Researcher: The target is FlgN protein from Lactobacillales, and its site is mostly helical. The binder is a nanobody, numbered sequentially along its chain.

Target sequence: MTEREFERQLQRFFRLLVKEKEYLIKGQGEKLIELVEKKEGFVPVIESYEGNLTDKCRELIQQIQRQQQENLLLTEQALSYQKTLMDAVKDNIQPAANTYSKYTEKATVQTAIIDQKI

Starting binder, our first baseline: QVQLVESGGGLVQPGGSLRLSCAASGFSIKMSAMTWVRQAPGKGPEWIATISVLGDLYYDDSTKGRFTISRDNAKNTLYLQMTSLKPEDTALYYCAKGFLFLGAHRVGYLDYRGPGTQVTVSS

Predicted starting complex, target first:
Amino acid sequence: MTEREFERQLQRFFRLLVKEKEYLIKGQGEKLIELVEKKEGFVPVIESYEGNLTDKCRELIQQIQRQQQENLLLTEQALSYQKTLMDAVKDNIQPAANTYSKYTEKATVQTAIIDQKI
Amino acid sequence: QVQLVESGGGLVQPGGSLRLSCAASGFSIKMSAMTWVRQAPGKGPEWIATISVLGDLYYDDSTKGRFTISRDNAKNTLYLQMTSLKPEDTALYYCAKGFLFLGAHRVGYLDYRGPGTQVTVSS
């Protein structure tokens, strides 16, 4: 994979993360589930790259890092909101809560363990 | 298949030094954020350090200045150099792979971790 091809893959991943942010804000849990496999598909593509990191690629990686962090915070906020709704209603039959649980199980990191130091 | 294997642990006296290694296979360590974590018996996991894809280094305050994270991309190996070891550093130490560029210094995702290597600091 050339430096230019790698740059295009980073751009595609960034656009996917922007779409994920939109779905998180709008509470579109079913669409978030569809993104999980697409996000995972980028792992081998990006991790197999052995070429140089151009200045453009470095800028894209920084944008991606910031967007990944933002999306994780939005995910945590969505989980907290769903927990508050569940506690207020005291039942487990809300379909949106189940959809978010499935999405977060695949996408959410074990951040509470790591982030308690940051 | 992703594998992480730690080594270099052992018994050491207070004030001593150890270098831990984490041999990675099934992915390129160059293109992943990599993290060291420790866990003492009966306690929760504790973040130690992260090295980003871009080479930025992040440390927990309690070990900052004593521990140094580094990597050798040609050997696909992550390192933790520990100095001035104290009894409270006694723990199981393991390395972890983040999800692509997501590091642990703020909010992180741990895809995989190794079984760990034991460090015991005792007189």
């Amino acid at each position: 994979m050339t430096e230019r091809e790698f740059e295009r893959q980073l751009q595609r991943f960034f656009r996917l993360l922007v779409k994920e942010k939109e779905y998180l804000i709008k509470g579109q849990g079913e669409k978030l589930i569809e993104l999980v496999e697409k996000k995972e598909g980028f792992v081998p593509v990006i991790e197999s790259y052995e070429g140089n990191l151009t200045d453009k690629c470095r800028e894209l990686i920084q944008q991606i890092q910031r967007q990944q962090q933002e999306n994780l915070l939005l995910t945590e906020q969505a989980l907290s909101y769903q927990k508050t709704l569940m506690d207020a209603v005291k039942d487990n039959i809300q379909p949106a809560a189940n959809t978010y649980s499935k999405y977060t199980e695949k996408a959410t990191v074990q951040t509470a363990i790591i982030d308690q130091k940051i | 298949q992703v594998q992480l294997v730690e080594s270099g642990g052992g018994l050491v006296q207070p004030g001593g030094s150890l270098r831990l290694s984490c041999a990675a296979s099934g992915f390129s360590i160059k293109m992943s954020a990599m993290t060291w974590v420790r866990q003492a018996p009966g306690k929760g996991p504790e973040w130690i350090a992260t090295i980003s894809v871009l080479g930025d280094l992040y440390y927990d305050d309690s070990t900052k200045g004593r521990f140094t994270i580094s990597r050798d991309n040609a050997k696909n190996t992550l390192y933790l150099q520990m100095t001035s070891l104290k009894p409270e550093d006694t723990a199981l130490y393991y390395c972890a792979k983040g999800f692509l560029f997501l590091g642990a210094h703020r909010v992180g995702y741990l895809d995989y971790r190794g079984p760990g290597t034991q460090v015991t600091v005792s007189s």

Modeller: Every structure and binding outcome here is a computed prediction, with nothing measured.

Researcher: What happens with the binder changes F to Y at position 99 and G to Y at 108?

Modeller: They are predicted to destabilize the complex greatly. In the baseline's CDR3 loop, F99 rests against target K39 and V43, while G108 grazes target D115. The mutant cannot be placed reliably, and neither change can be singled out.

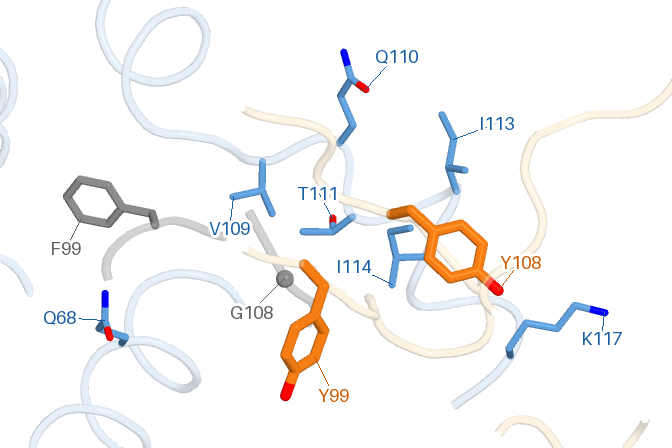
F to Y at 99 and G to Y at 108, overlaid on the baseline pose near target Q68 and I114, with old side chains gray, new ones orange and target residues blue. Each close-up shows one of several predicted models, with close polar atoms joined by dashes; the text counts only contacts that most of the models share.

Researcher: And F to S at position 101?

Modeller: Strong destabilization is predicted. This CDR3 ring nestles among target L10, I46, I61 and I64. Small, polar serine probably cannot fill that hydrophobic patch, and no dependable pose emerges.

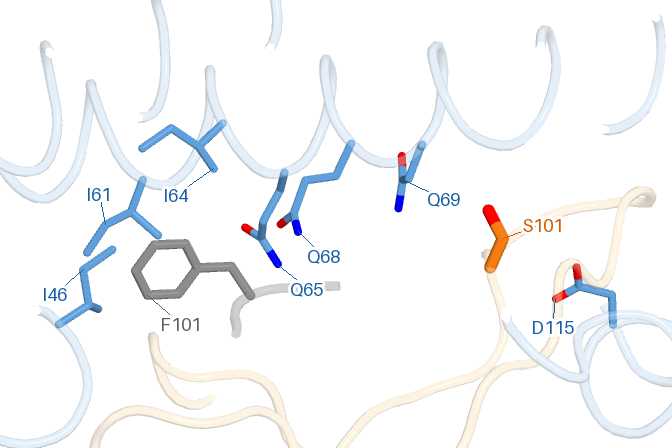
F to S at 101, overlaid on the baseline pose near target I46, I61 and I64.

Researcher: What about G to V at position 103 with A to P at 104?

Modeller: This CDR3 pair is predicted to stabilize the complex greatly, and becomes the baseline. Neither old residue holds a steady contact. Now V103 meets target Q65, which also gains a hydrogen bond from binder Y58. P104 has no lasting partner but may stiffen the loop; the individual contributions are unresolved.

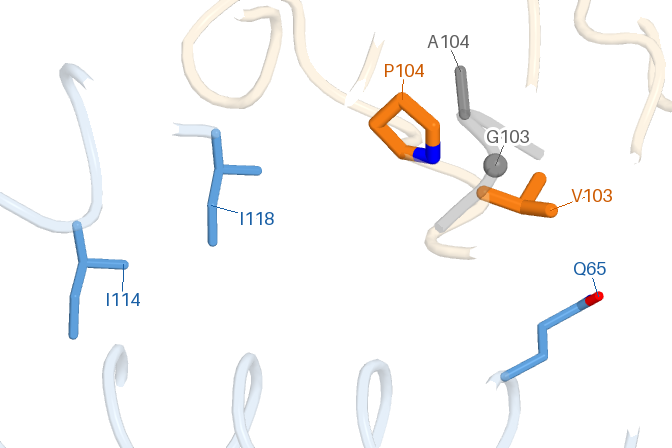
G to V at 103 and A to P at 104, with target Q65, I114 and I118.

Researcher: F to Y at position 99 with R to S at 106?

Modeller: Predicted stability is essentially unchanged, so the baseline stays. Y99 keeps target K39 and V43 but loses F13 and a backbone hydrogen bond to Q68. Serine gives up R106's salt bridge to target E76. The contacts don't explain why these losses are tolerated.

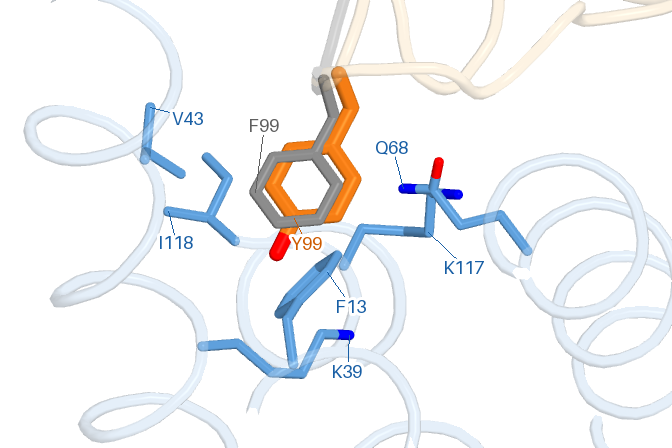
F to Y at 99, with target F13, K39 and V43.

Researcher: F to L at position 101 with H to R at 105?

Modeller: The complex is predicted to be about as stable, and neither change is kept. Leucine retains target I46, I61 and I64 while losing L10, perhaps preserving enough hydrophobic contact here. H105 only brushes target Q69, and arginine finds no steady partner.

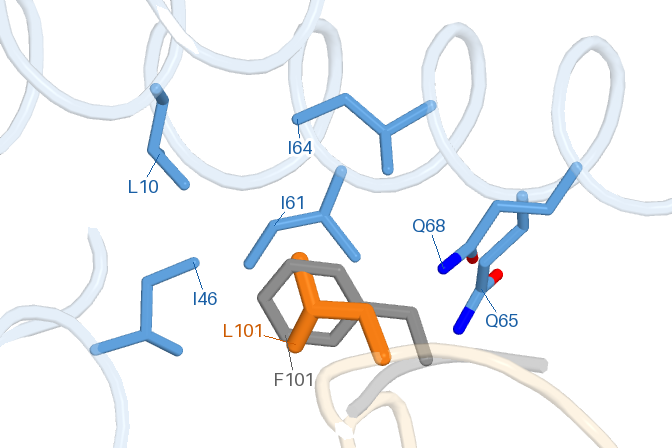
F to L at 101, with target L10, I46, I61 and I64.

Researcher: How do L to I at position 100 and L to R at 102 fare?

Modeller: They are predicted to destabilize the complex severely. Binder L100 touches target F13, V43 and I46, whereas isoleucine keeps only I46. Binder L102 lies along target Q68, Q69 and L72, whereas arginine just skims Q68. The pose shifts, plausibly because altered branching and added charge together spoil the fit.

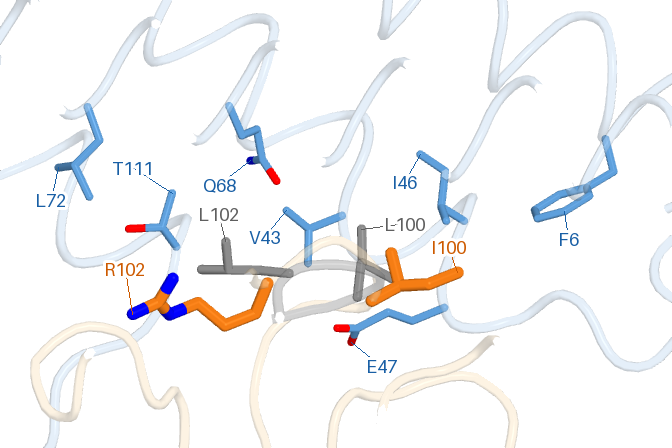
L to I at 100 and L to R at 102, with target V43, I46, Q68 and L72.

Researcher: L to M at position 54 with F to H at 101?

Modeller: The prediction is a large destabilization, without a reliable pose. In the baseline, CDR2's L54 leans on target R58, I61 and Q62. Polar histidine may suit F101's hydrophobic surroundings poorly, though either change could contribute.

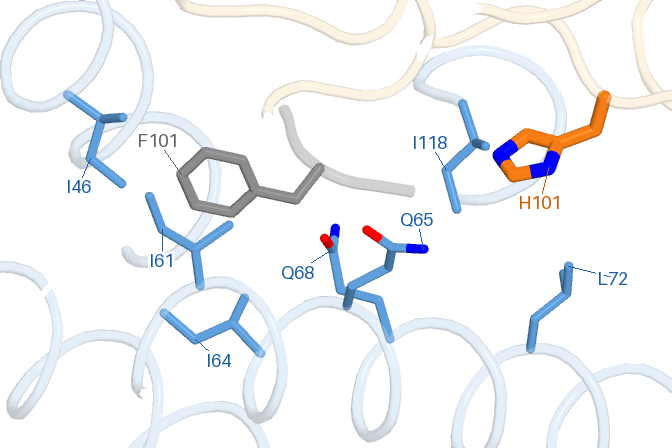
F to H at 101, overlaid on the baseline pose near target I46, I61 and I64.

Researcher: K to R at position 30?

Modeller: That is predicted to stabilize the complex, and it joins the baseline. The CDR1 lysine scarcely reaches target Y49 and E50. Arginine lies against E50 and hydrogen-bonds to the backbone of Y49 and G51. Its broad guanidinium group probably suits this target loop's exposed carbonyls.

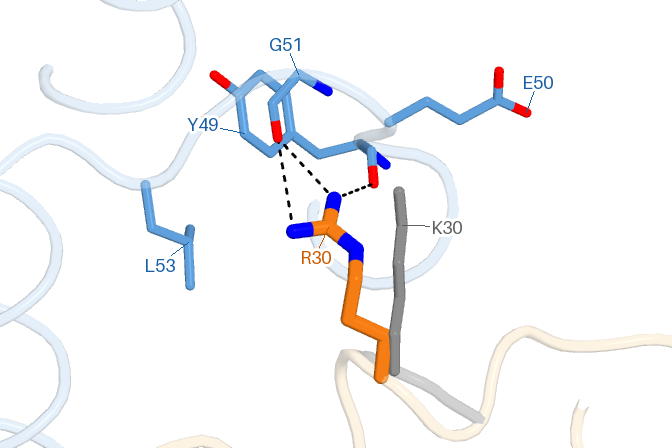
K to R at 30, with target Y49, E50 and G51.

Researcher: S to Y at position 32 with Y to F at 112?

Modeller: Together they are predicted to stabilize the complex, so both carry forward. In CDR1, serine hardly reaches target E47, while the longer tyrosine presses against it and forms a hydrogen bond. In CDR3, F112 meets target I114, where Y112 has no steady contact. The pose shifts and binder K97 loses its salt bridge to E47, so the gain belongs to the whole rearrangement.

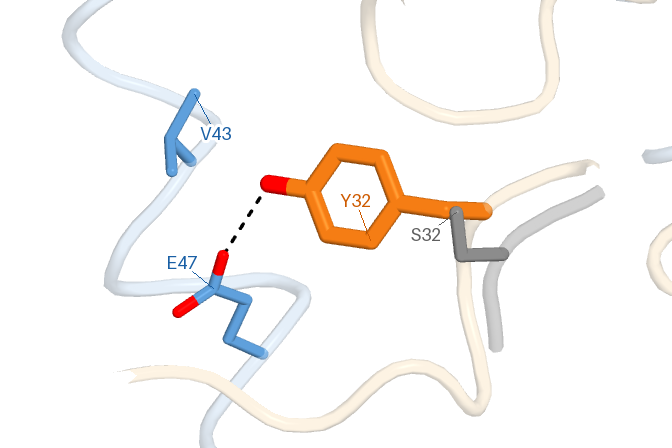
S to Y at 32, with target V43 and E47.

Researcher: What does F to M at position 101 do?

Modeller: It is predicted to destabilize the complex sharply. Methionine keeps target L10, I46, I61 and I64 but loses F13. The pose moves, and binder F99 leaves target F13, K39 and V43. The rigid ring at 101 may therefore help position its neighbors.

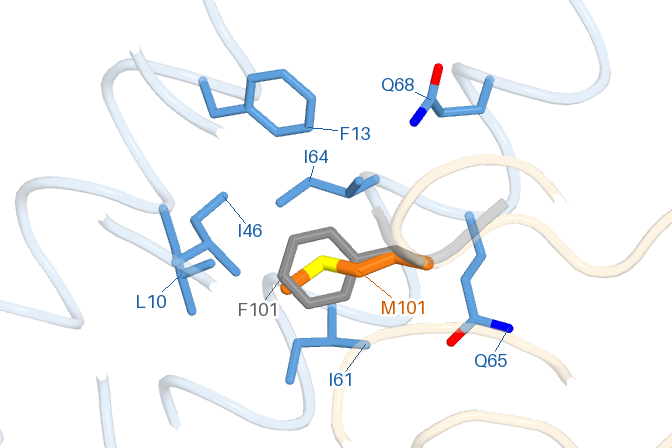
F to M at 101, with target L10, F13, I46, I61 and I64.

Researcher: R to F at position 30?

Modeller: A large destabilization is expected. Phenylalanine touches target L53 in a shifted pose, but cannot replace arginine's hydrogen bonds to the backbone of target Y49, E50 and G51. That loop seems to favor a hydrogen-bond donor.

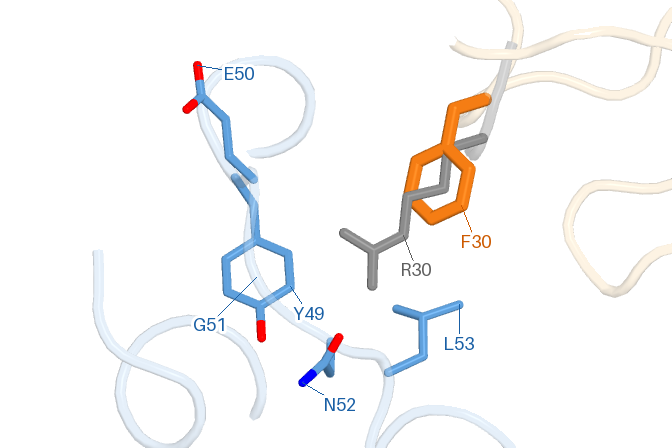
R to F at 30, with target Y49, E50, G51 and L53.

Researcher: V to I at position 53?

Modeller: This is predicted to destabilize the complex greatly. Either CDR2 side chain contacts target I61, but in the mutant, binder L100 loses target F42 and Q68, and binder H105 loses target L72. The extra bulk may disturb CDR3, though the local contact doesn't explain so large an effect.

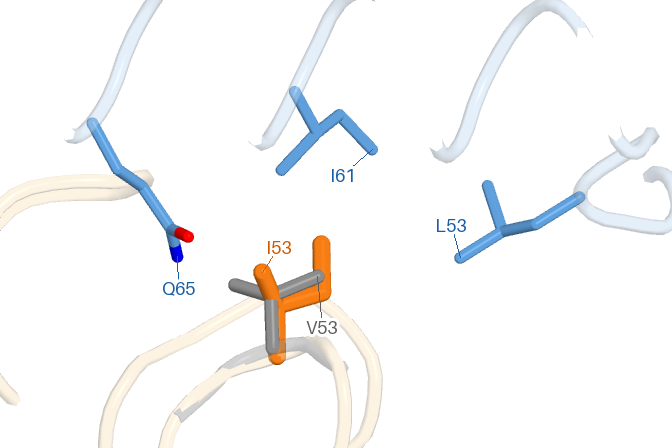
V to I at 53, with target L53, I61 and Q65.

Researcher: F to N at position 101 with Y to I at 109?

Modeller: The complex is predicted to be heavily destabilized, with no trustworthy pose. Asparagine replaces the ring in the hydrophobic patch with a polar amide. Binder Y109 rests on target L72 and hydrogen-bonds to E76, a bond isoleucine's side chain cannot make. Either loss could matter.

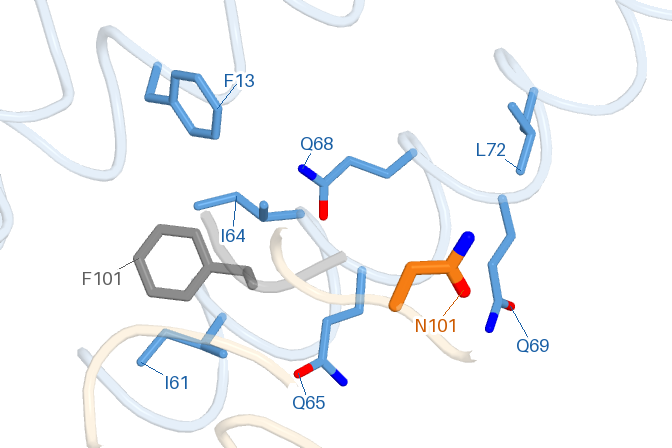
F to N at 101, overlaid on the baseline pose near target F13, I61 and I64.

Researcher: And F to Y at position 99 alone?

Modeller: It is predicted to destabilize the complex. Tyrosine keeps target K39 but loses F13 and V43. Its hydroxyl may fit poorly in this pose, although the neutral result alongside serine at 106 suggests the cost depends on context.

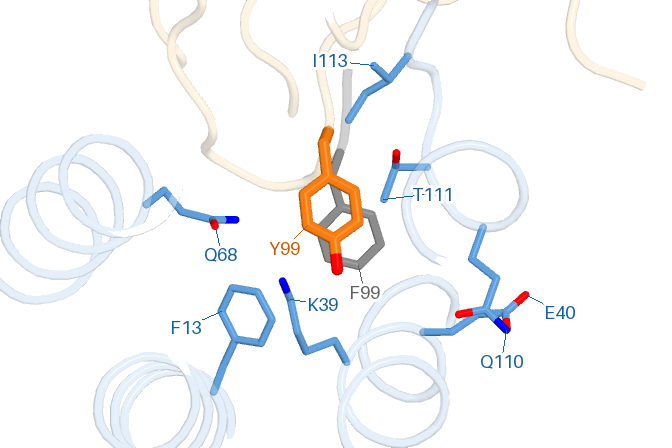
F to Y at 99, with target F13, K39 and E40.

Researcher: L to H at position 54 with F to L at 101?

Modeller: Severe destabilization is predicted, and the mutant's placement is uncertain. Baseline L54 and F101 both touch target I61, so the changes alter adjoining hydrophobic contacts. Leucine's earlier tolerance at 101 casts suspicion on histidine, but that involves a different baseline and partner change.

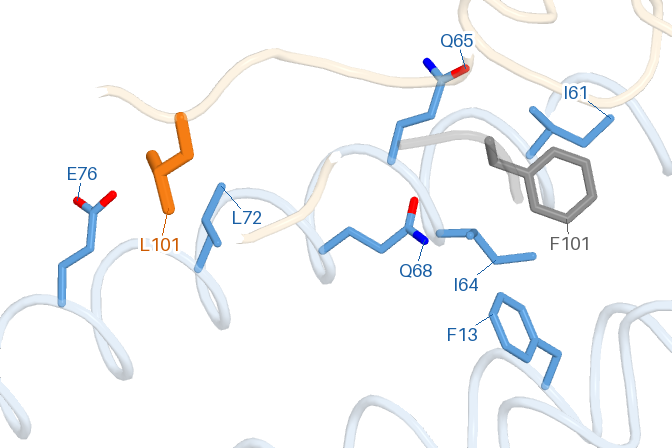
F to L at 101, overlaid on the baseline pose near target F13, I61 and I64.

Researcher: L to M at position 54 with F to I at 112?

Modeller: These are predicted to destabilize the complex strongly. Methionine still touches target R58, I61 and Q62 but lacks the backbone hydrogen bond to R58. Binder I112 loses target I114, and binder F99 loses target F13, K39 and V43. The effect apparently spreads, with neither change isolated.

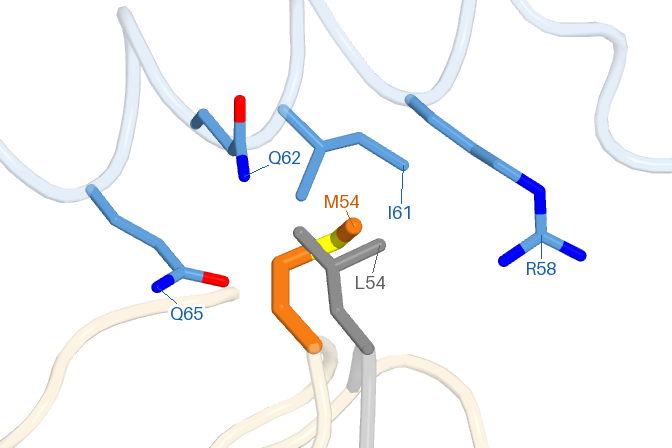
L to M at 54, with target R58, I61 and Q62.

Researcher: Which design is best overall?

Modeller: The one carrying R30, Y32, V103, P104 and F112, whose complex is predicted to be far more stable than the starting one.

Its sequence: QVQLVESGGGLVQPGGSLRLSCAASGFSIRMYAMTWVRQAPGKGPEWIATISVLGDLYYDDSTKGRFTISRDNAKNTLYLQMTSLKPEDTALYYCAKGFLFLVPHRVGYLDFRGPGTQVTVSS

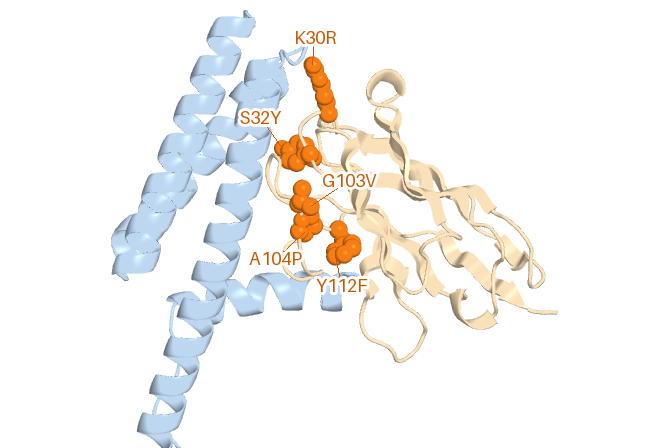
The whole final complex, with the target pale blue, the binder pale orange and side chains that differ from the start as orange spheres.

Researcher: What does this target want from a binder?

Modeller: The predictions favor a hydrophobic CDR3 core: F99 against target F13 and V43, L100 against F42, V43 and I46, and F101 among L10, F13, I46, I61 and I64. Binder L102 bonds through its backbone to target Q68, while V53 and L54 cover target I61.

Around that core, they favor arginine at 30 to donate hydrogen bonds to the target loop. V103 with P104, and Y32 with F112, are supported only as pairs. Binder H105, R106 and Y109 offer polar partners to target E76.

They disfavor serine or methionine at 101, phenylalanine at 30, isoleucine at 53 and, in this design, tyrosine at 99. Every mutant with a polar residue at 101 is predicted to be far less stable in complex, and leucine there is tolerated in just one setting.